Scientist: The target is a gammaproteobacterial hydroxymyristoyl-ACP dehydratase: MMLPVFLNPPAISKYSLQLSFTLSKDLFWFAGHFPEQAIFPGVAQIDWVMHYAQTYFNITAFGGIDVVKFQSPLCPEDDVVLTIDWLFEKNKLKFEYAKSNKIASTGQINL

The starting nanobody, numbered sequentially like the target, is: QVQLQESGGGLVQPGGSLRLSCAASGTDFDENRFGWYRQAPGKERELVASIISPVNTIYAESVEGRFTISRDNVKNTLYLQMNSLKPEDTAMYYCRDGVSDSWGQGTQVTVSS

Where is the site?

Colleague: It spans target strands around Gln18, Asp85 and Glu96, and loops around Tyr15 and Asn101. Structures and binding effects here all come from computation, not experiment.

Scientist: The starting binder has no reliable pose, so its CDR3 Ser100 has no assignable contacts. Does S100A bind more tightly?

Colleague: Yes, it is predicted to, and becomes the baseline. A pose emerges, with Ala100 grazing target Lys90, too little contact to explain the gain.

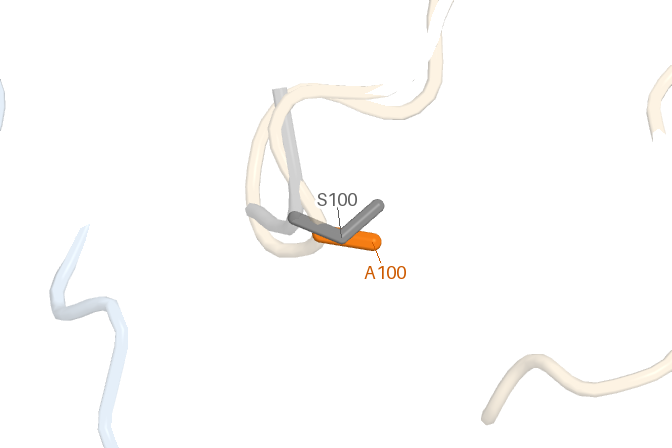
S100A, with no target residue near enough to draw; close-ups show old side chains gray, new ones orange and target residues blue. Dashes in these pictures mark polar contacts in a single prediction; the text counts only contacts that most of the models share.

Scientist: Binder Asn32 brushes target Tyr15, Asn56 meets target Ala11, and Asp101 lies against target Leu87 while pairing with Lys94. With N32V, N56W and D101E, do we lose affinity?

Colleague: Yes, predicted affinity falls, and the pose becomes uncertain. Glutamate keeps the charge, so its length or either other mutation may be responsible.

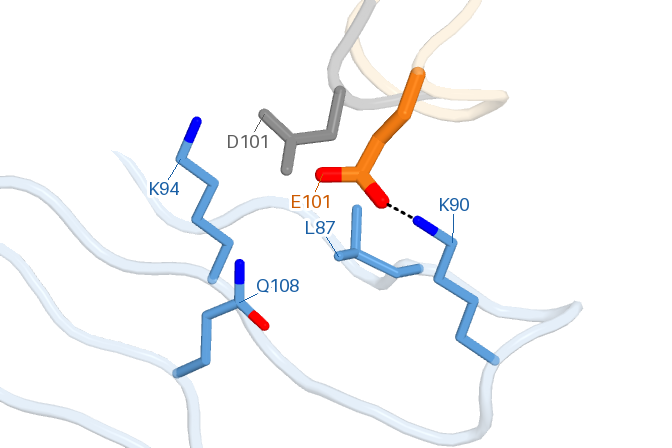
D101E beside target Leu87, Lys90 and Lys94.

Scientist: Binder Asp28 skims target Tyr15, Glu31 rests on target Lys14 and Tyr15, and Ala100 grazes target Lys90. Verdict on D28E, E31R and A100R?

Colleague: Strongly detrimental in the prediction, with no dependable pose. Both new arginines may be repelled by the target's lysines.

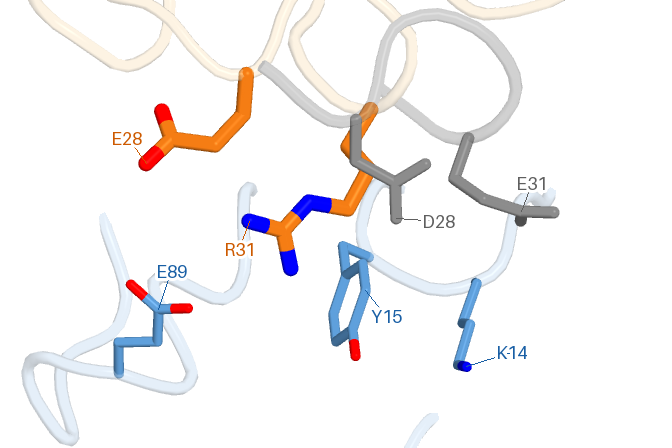
E31R and D28E near target Lys14 and Tyr15.

Scientist: Binder Arg33 covers target Ser16, Gln18 and Thr83 and salt-bridges Asp85. Binder Arg96 pairs with target Glu96 near Lys94, and Gly98 brushes target Asp85 and Leu87. Do R33I, R96G and G98T tighten binding?

Colleague: No, predicted binding is far weaker, and placement is uncertain. Removing two salt bridges is a plausible cause.

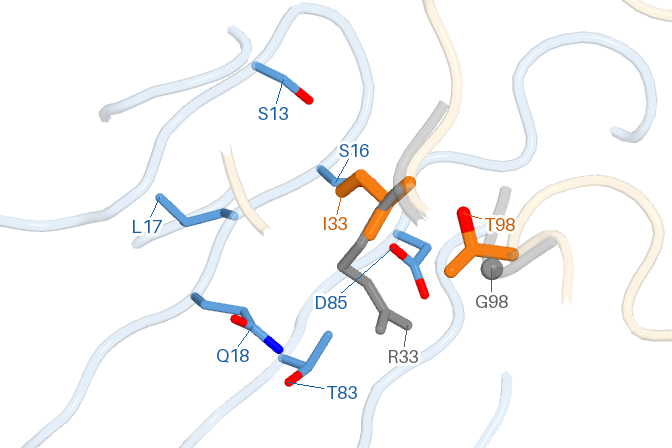
R33I and G98T, overlaid on the earlier pose, near target Ser16, Thr83 and Asp85.

Scientist: Does R33S alone, replacing that same partner of target Asp85, cost affinity?

Colleague: Yes, predicted affinity drops sharply, and no clear pose remains. This isolates binder Arg33: serine probably lacks both the reach to cover the strands and the charge to pair with the acid.

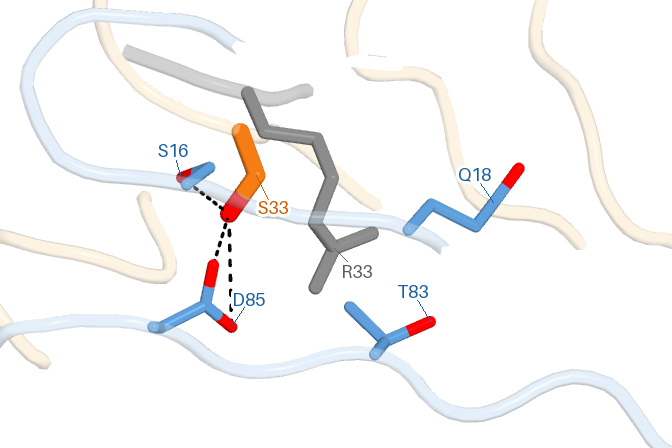
R33S beside target Ser16, Gln18, Thr83 and Asp85.

Scientist: Binder Glu31 contacts target Lys14 and Tyr15, Ser50 skims target Gln18, and Ala100 skims target Lys90. Verdict on E31Q, S50H and A100W?

Colleague: Very detrimental, as modelled, with no settled pose. The lost charge or the added bulk could be responsible.

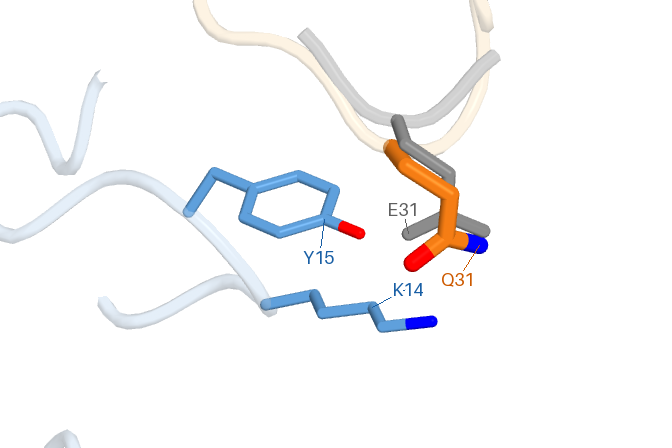
E31Q beside target Lys14 and Tyr15.

Scientist: Binder Pro54, in CDR2, makes no lasting contact. Does P54T bind more tightly?

Colleague: No, predicted binding is essentially unchanged, so the baseline stays. Threonine also finds no steady partner, though binder Ile52 now reaches target Leu17.

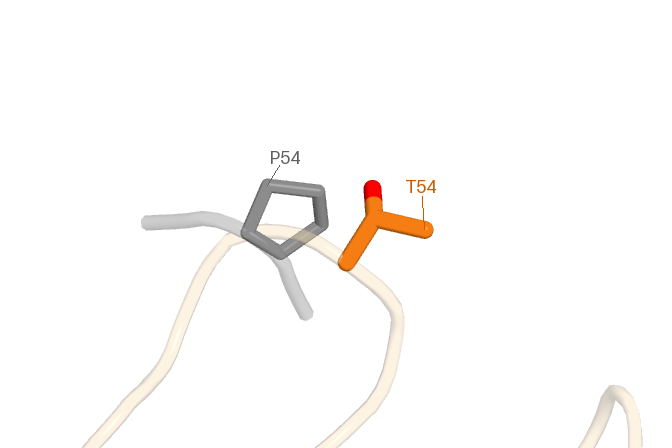
P54T, with no target residue near enough to draw.

Scientist: Binder Asn32 brushes target Tyr15, Ile52 sits on target Ala11 and Gln18, and Ile58 also meets that Gln18. With N32H, I52L and I58F, do we lose affinity?

Colleague: No, predicted affinity rises greatly, and all three join the baseline. His32 settles against target Tyr15, Leu52 against target Ala11 and Ser13, and Phe58 against target Ala98, Asn101 and Ile103. Binder Glu64 gains a hydrogen bond to target Asn101, while binder Arg96 loses its salt bridge. The rings probably improve packing, but credit is shared.

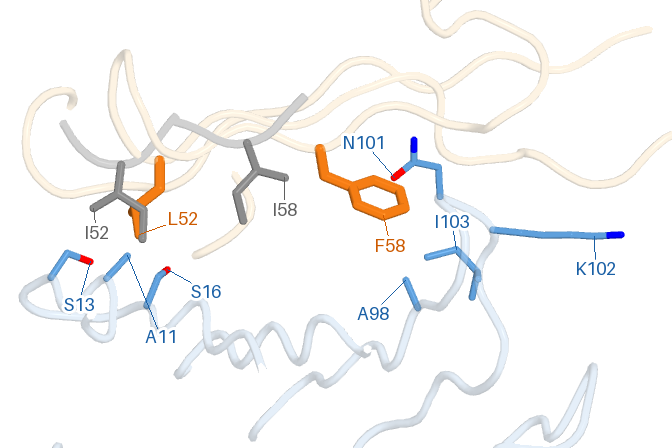
I52L and I58F among target Ala11, Ser13, Ala98, Asn101 and Ile103.

Scientist: Verdict on L52F, at the leucine touching target Ala11 and Ser13?

Colleague: Detrimental, by prediction. Phenylalanine adds contacts with target Ile12 and Ser16, but may fit this loop less comfortably. More contact need not mean a better fit.

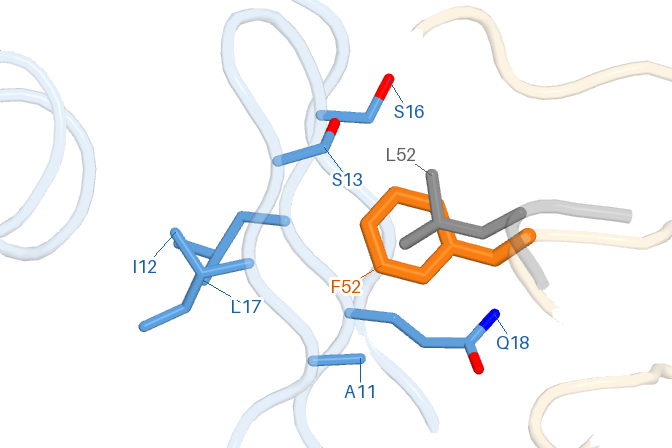
L52F beside target Ala11, Ile12, Ser13 and Ser16.

Scientist: Binder Pro54 still has no steady partner, and Gly98 skims target Asp85 and Leu87. Do P54T and G98F tighten binding?

Colleague: Yes, greatly in the prediction, and both enter the baseline. Thr54 brushes target Ala11, Ile12 and Ser13; Phe98 lightly touches target Asp85, Leu87 and Glu96. Salt bridges form from binder Arg33 to target Glu96 and binder Asp101 to target Lys94. Replacing flexible glycine may steady CDR3, though P54T, neutral earlier, could contribute here.

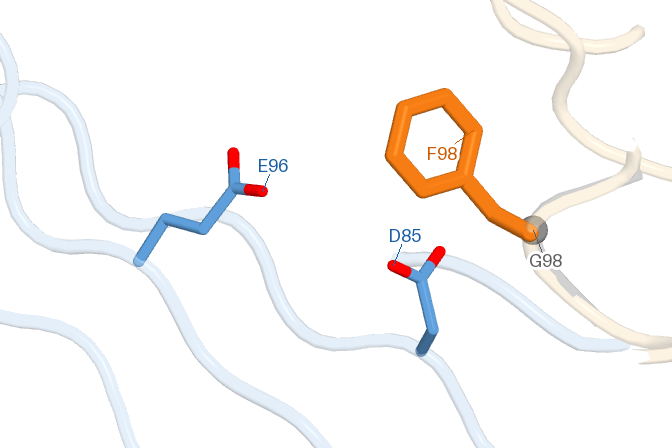
G98F beside target Asp85 and Glu96.

Scientist: Binder Thr54 brushes that loop, and Phe58 lies on target Ala98 and Asn101. Do T54I and F58Y cost affinity?

Colleague: Yes, predicted affinity plunges, leaving no trustworthy pose. Tyrosine's hydroxyl may not fit that patch, or isoleucine may disturb the loop contact.

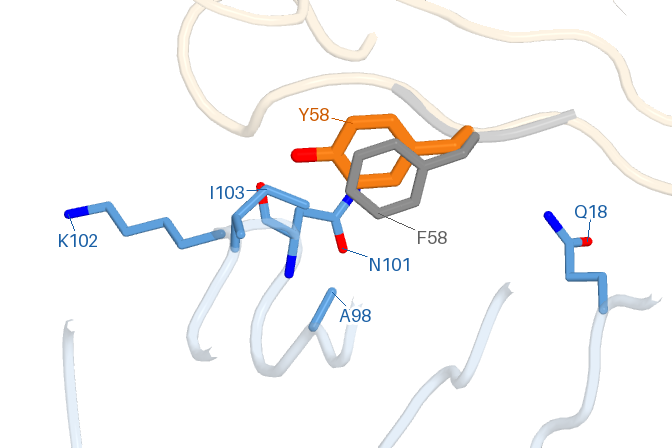
F58Y, overlaid on the earlier pose, near target Ala98, Asn101 and Ile103.

Scientist: Binder Asp30 and Phe34 have no steady contacts, while Asn56 meets target Ala11. Verdict on D30A, F34M and N56A?

Colleague: Neutral, as computed, so none is kept. Ala30 and Met34 find no partners, and Ala56 grazes target Ala11 and Gln18. Binder Glu31 hydrogen-bonds to target Lys14's backbone, and binder Thr57's backbone to target Gln18, but binder Arg33 leaves target Ser16. Gains and losses may cancel.

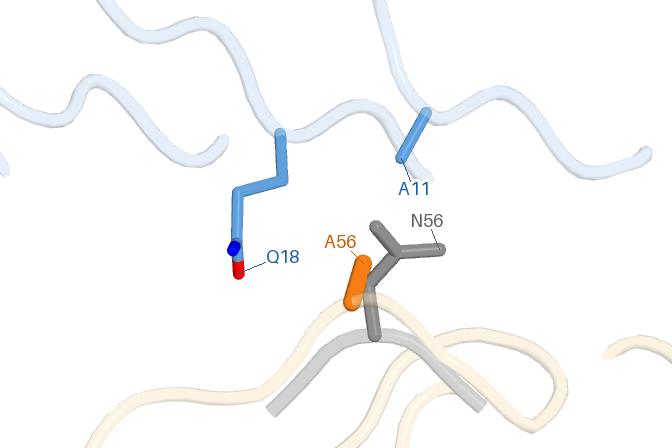
N56A beside target Ala11 and Gln18.

Scientist: Binder Phe58 lies on target Ala98 and Asn101, Phe98 skims target Asp85, Leu87 and Glu96, and Asp101 bridges target Lys90 and Lys94. Do F58T, F98G and D101N tighten binding?

Colleague: No, modelled binding is much weaker, without a reliable pose. Two rings and a charge go together, so any could matter.

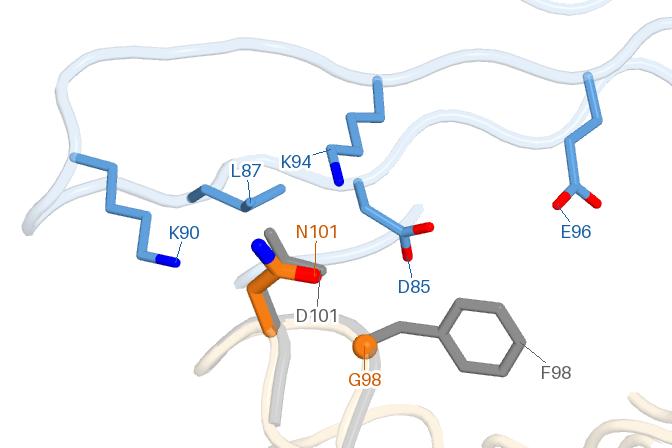
D101N and F98G, overlaid on the earlier pose, near target Leu87, Lys90 and Lys94.

Scientist: Take those same phenylalanines, plus binder Tyr59, whose backbone bonds to target Asn101. With F58L, Y59L and F98D, do we lose affinity?

Colleague: Yes, a great deal in the prediction. Leu59 keeps the backbone bond, but Leu58 only grazes target Gln18 and Val81, and binder Glu61 and Glu64 lose their bonds to target Asn101. Asp98 pairs with target Lys94, apparently displacing binder Asp101, and may be repelled by target Glu96.

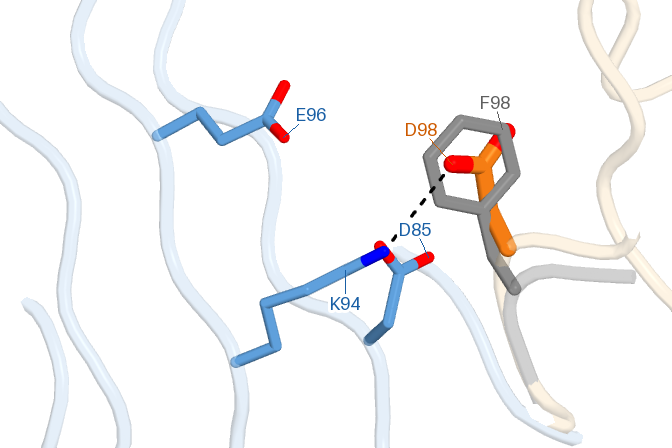
F98D beside target Asp85, Lys94 and Glu96.

Scientist: Binder His32 rests on target Tyr15. Verdict on H32N with F58I and F98G, again at those phenylalanines?

Colleague: Heavily detrimental, as predicted. Asn32 only brushes target Tyr15, Ile58 returns to target Gln18, and Gly98 skims target Asp85 and Leu87. The framework bonds to target Asn101 vanish, as does binder Arg33's bridge to target Glu96. The rings seem to support neighboring polar contacts.

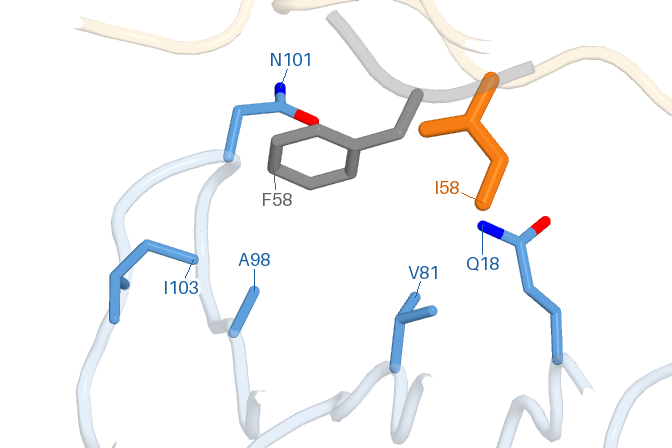
F58I near target Gln18, Ala98, Asn101 and Ile103.

Scientist: Binder Arg33 bridges target Asp85 and Glu96, Phe98 skims both, and Ser53 brushes target Ser13. Do R33Q, S53Q and F98Y tighten binding?

Colleague: No, predicted binding is far weaker, and the pose is unresolved. Neutral glutamine cannot form those salt bridges, which fits the R33S result, though the other mutations may contribute.

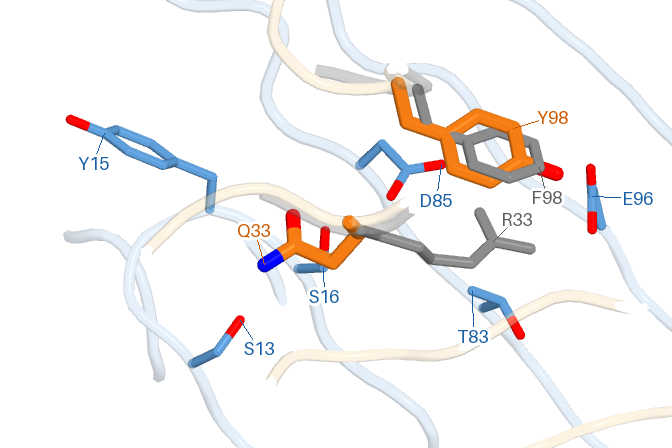
R33Q and F98Y, overlaid on the earlier pose, near target Asp85 and Glu96.

Scientist: Binder Asp30, Phe34 and Val55 all lack steady contacts. Do D30A, F34M and V55G cost affinity?

Colleague: No, predicted affinity rises, and this becomes the baseline. None gains a steady partner. Binder Thr57's backbone bonds to target Gln18, but it also did in the neutral design containing N56A, so contacts don't explain the gain. Glycine may ease the CDR2 turn.

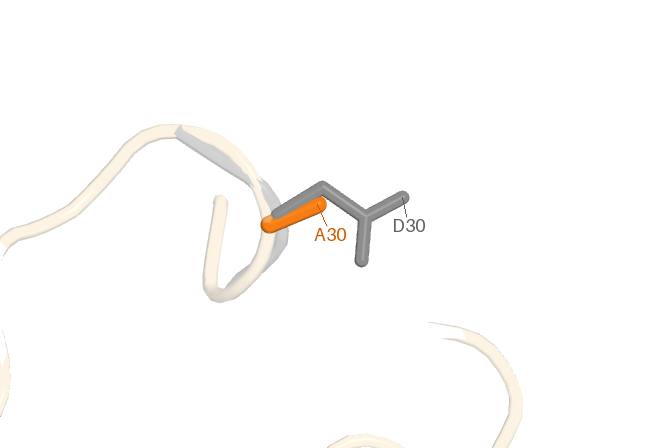
D30A, with no target residue near enough to draw.

Scientist: Binder Phe58 covers target Ala98, Asn101 and Ile103, Val99 meets target Tyr15, and Asp101 bridges target Lys90 and Lys94. Verdict on F58L, V99M and D101Y?

Colleague: Strongly detrimental, as modelled. Met99 adds target Asp85, and Tyr101 lies against the lysines and hydrogen-bonds to target Gln108. But the salt bridges go, Leu58 makes only glancing contacts, and binder Glu61 leaves target Asn101. Those losses probably outweigh the additions.

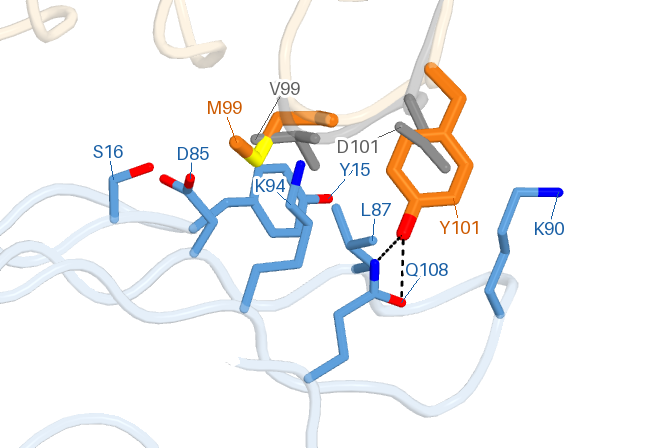
D101Y and V99M near target Tyr15, Lys90, Lys94 and Gln108.

Scientist: Binder Glu31 rests on target Lys14 and Tyr15, and Arg33 bridges target Asp85 and Glu96. Do E31S and R33I tighten binding?

Colleague: No, predicted binding is much weaker, with no dependable pose. Losing the arginine could suffice, so Glu31's share is unclear.

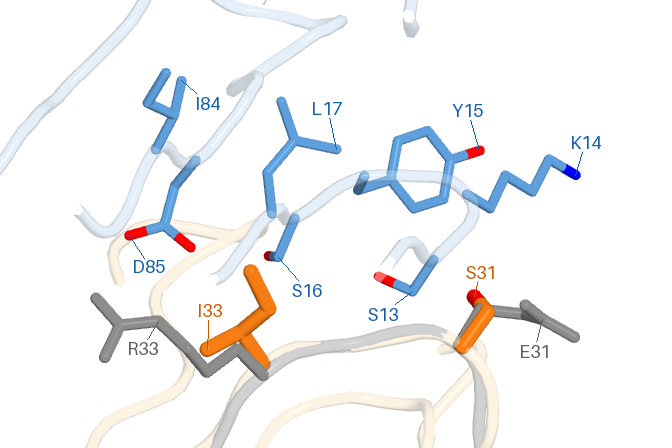
R33I and E31S, overlaid on the earlier pose, near target Lys14, Tyr15 and Asp85.

Scientist: Which design is best overall?

Colleague: The one carrying D30A, N32H, F34M, I52L, P54T, V55G, I58F, G98F and S100A. It has a well-defined modelled interface and is predicted to bind far better than the start: QVQLQESGGGLVQPGGSLRLSCAASGTDFAEHRMGWYRQAPGKERELVASILSTGNTFYAESVEGRFTISRDNVKNTLYLQMNSLKPEDTAMYYCRDFVADSWGQGTQVTVSS

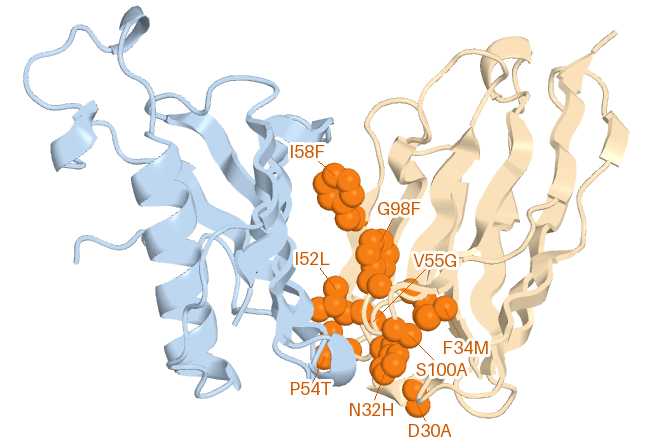
The final complex, with the target pale blue, the binder pale orange and side chains changed from the start as orange spheres.

Scientist: What does this target want from a binder?

Colleague: The predictions favor charges matched to its strands: binder Arg33 for target Asp85 and Glu96, and binder Asp101 for target Lys90 and Lys94. They favor phenylalanine at binder position 58, against target Ala98, Asn101 and Ile103, with binder Tyr59, Glu61 and Glu64 hydrogen-bonding to that asparagine. Binder Glu31, His32 and Val99 gather around target Tyr15, Leu52 and Thr54 suit the target's Ala11 to Ser13 loop, and binder Phe98 may steady CDR3.

The clearest things to avoid in the binder are losing Arg33 and enlarging Leu52 to phenylalanine. Designs replacing Glu31, Phe58, Phe98 or Asp101 also fare worse in the predictions, but always alongside other mutations, so those preferences are less certain.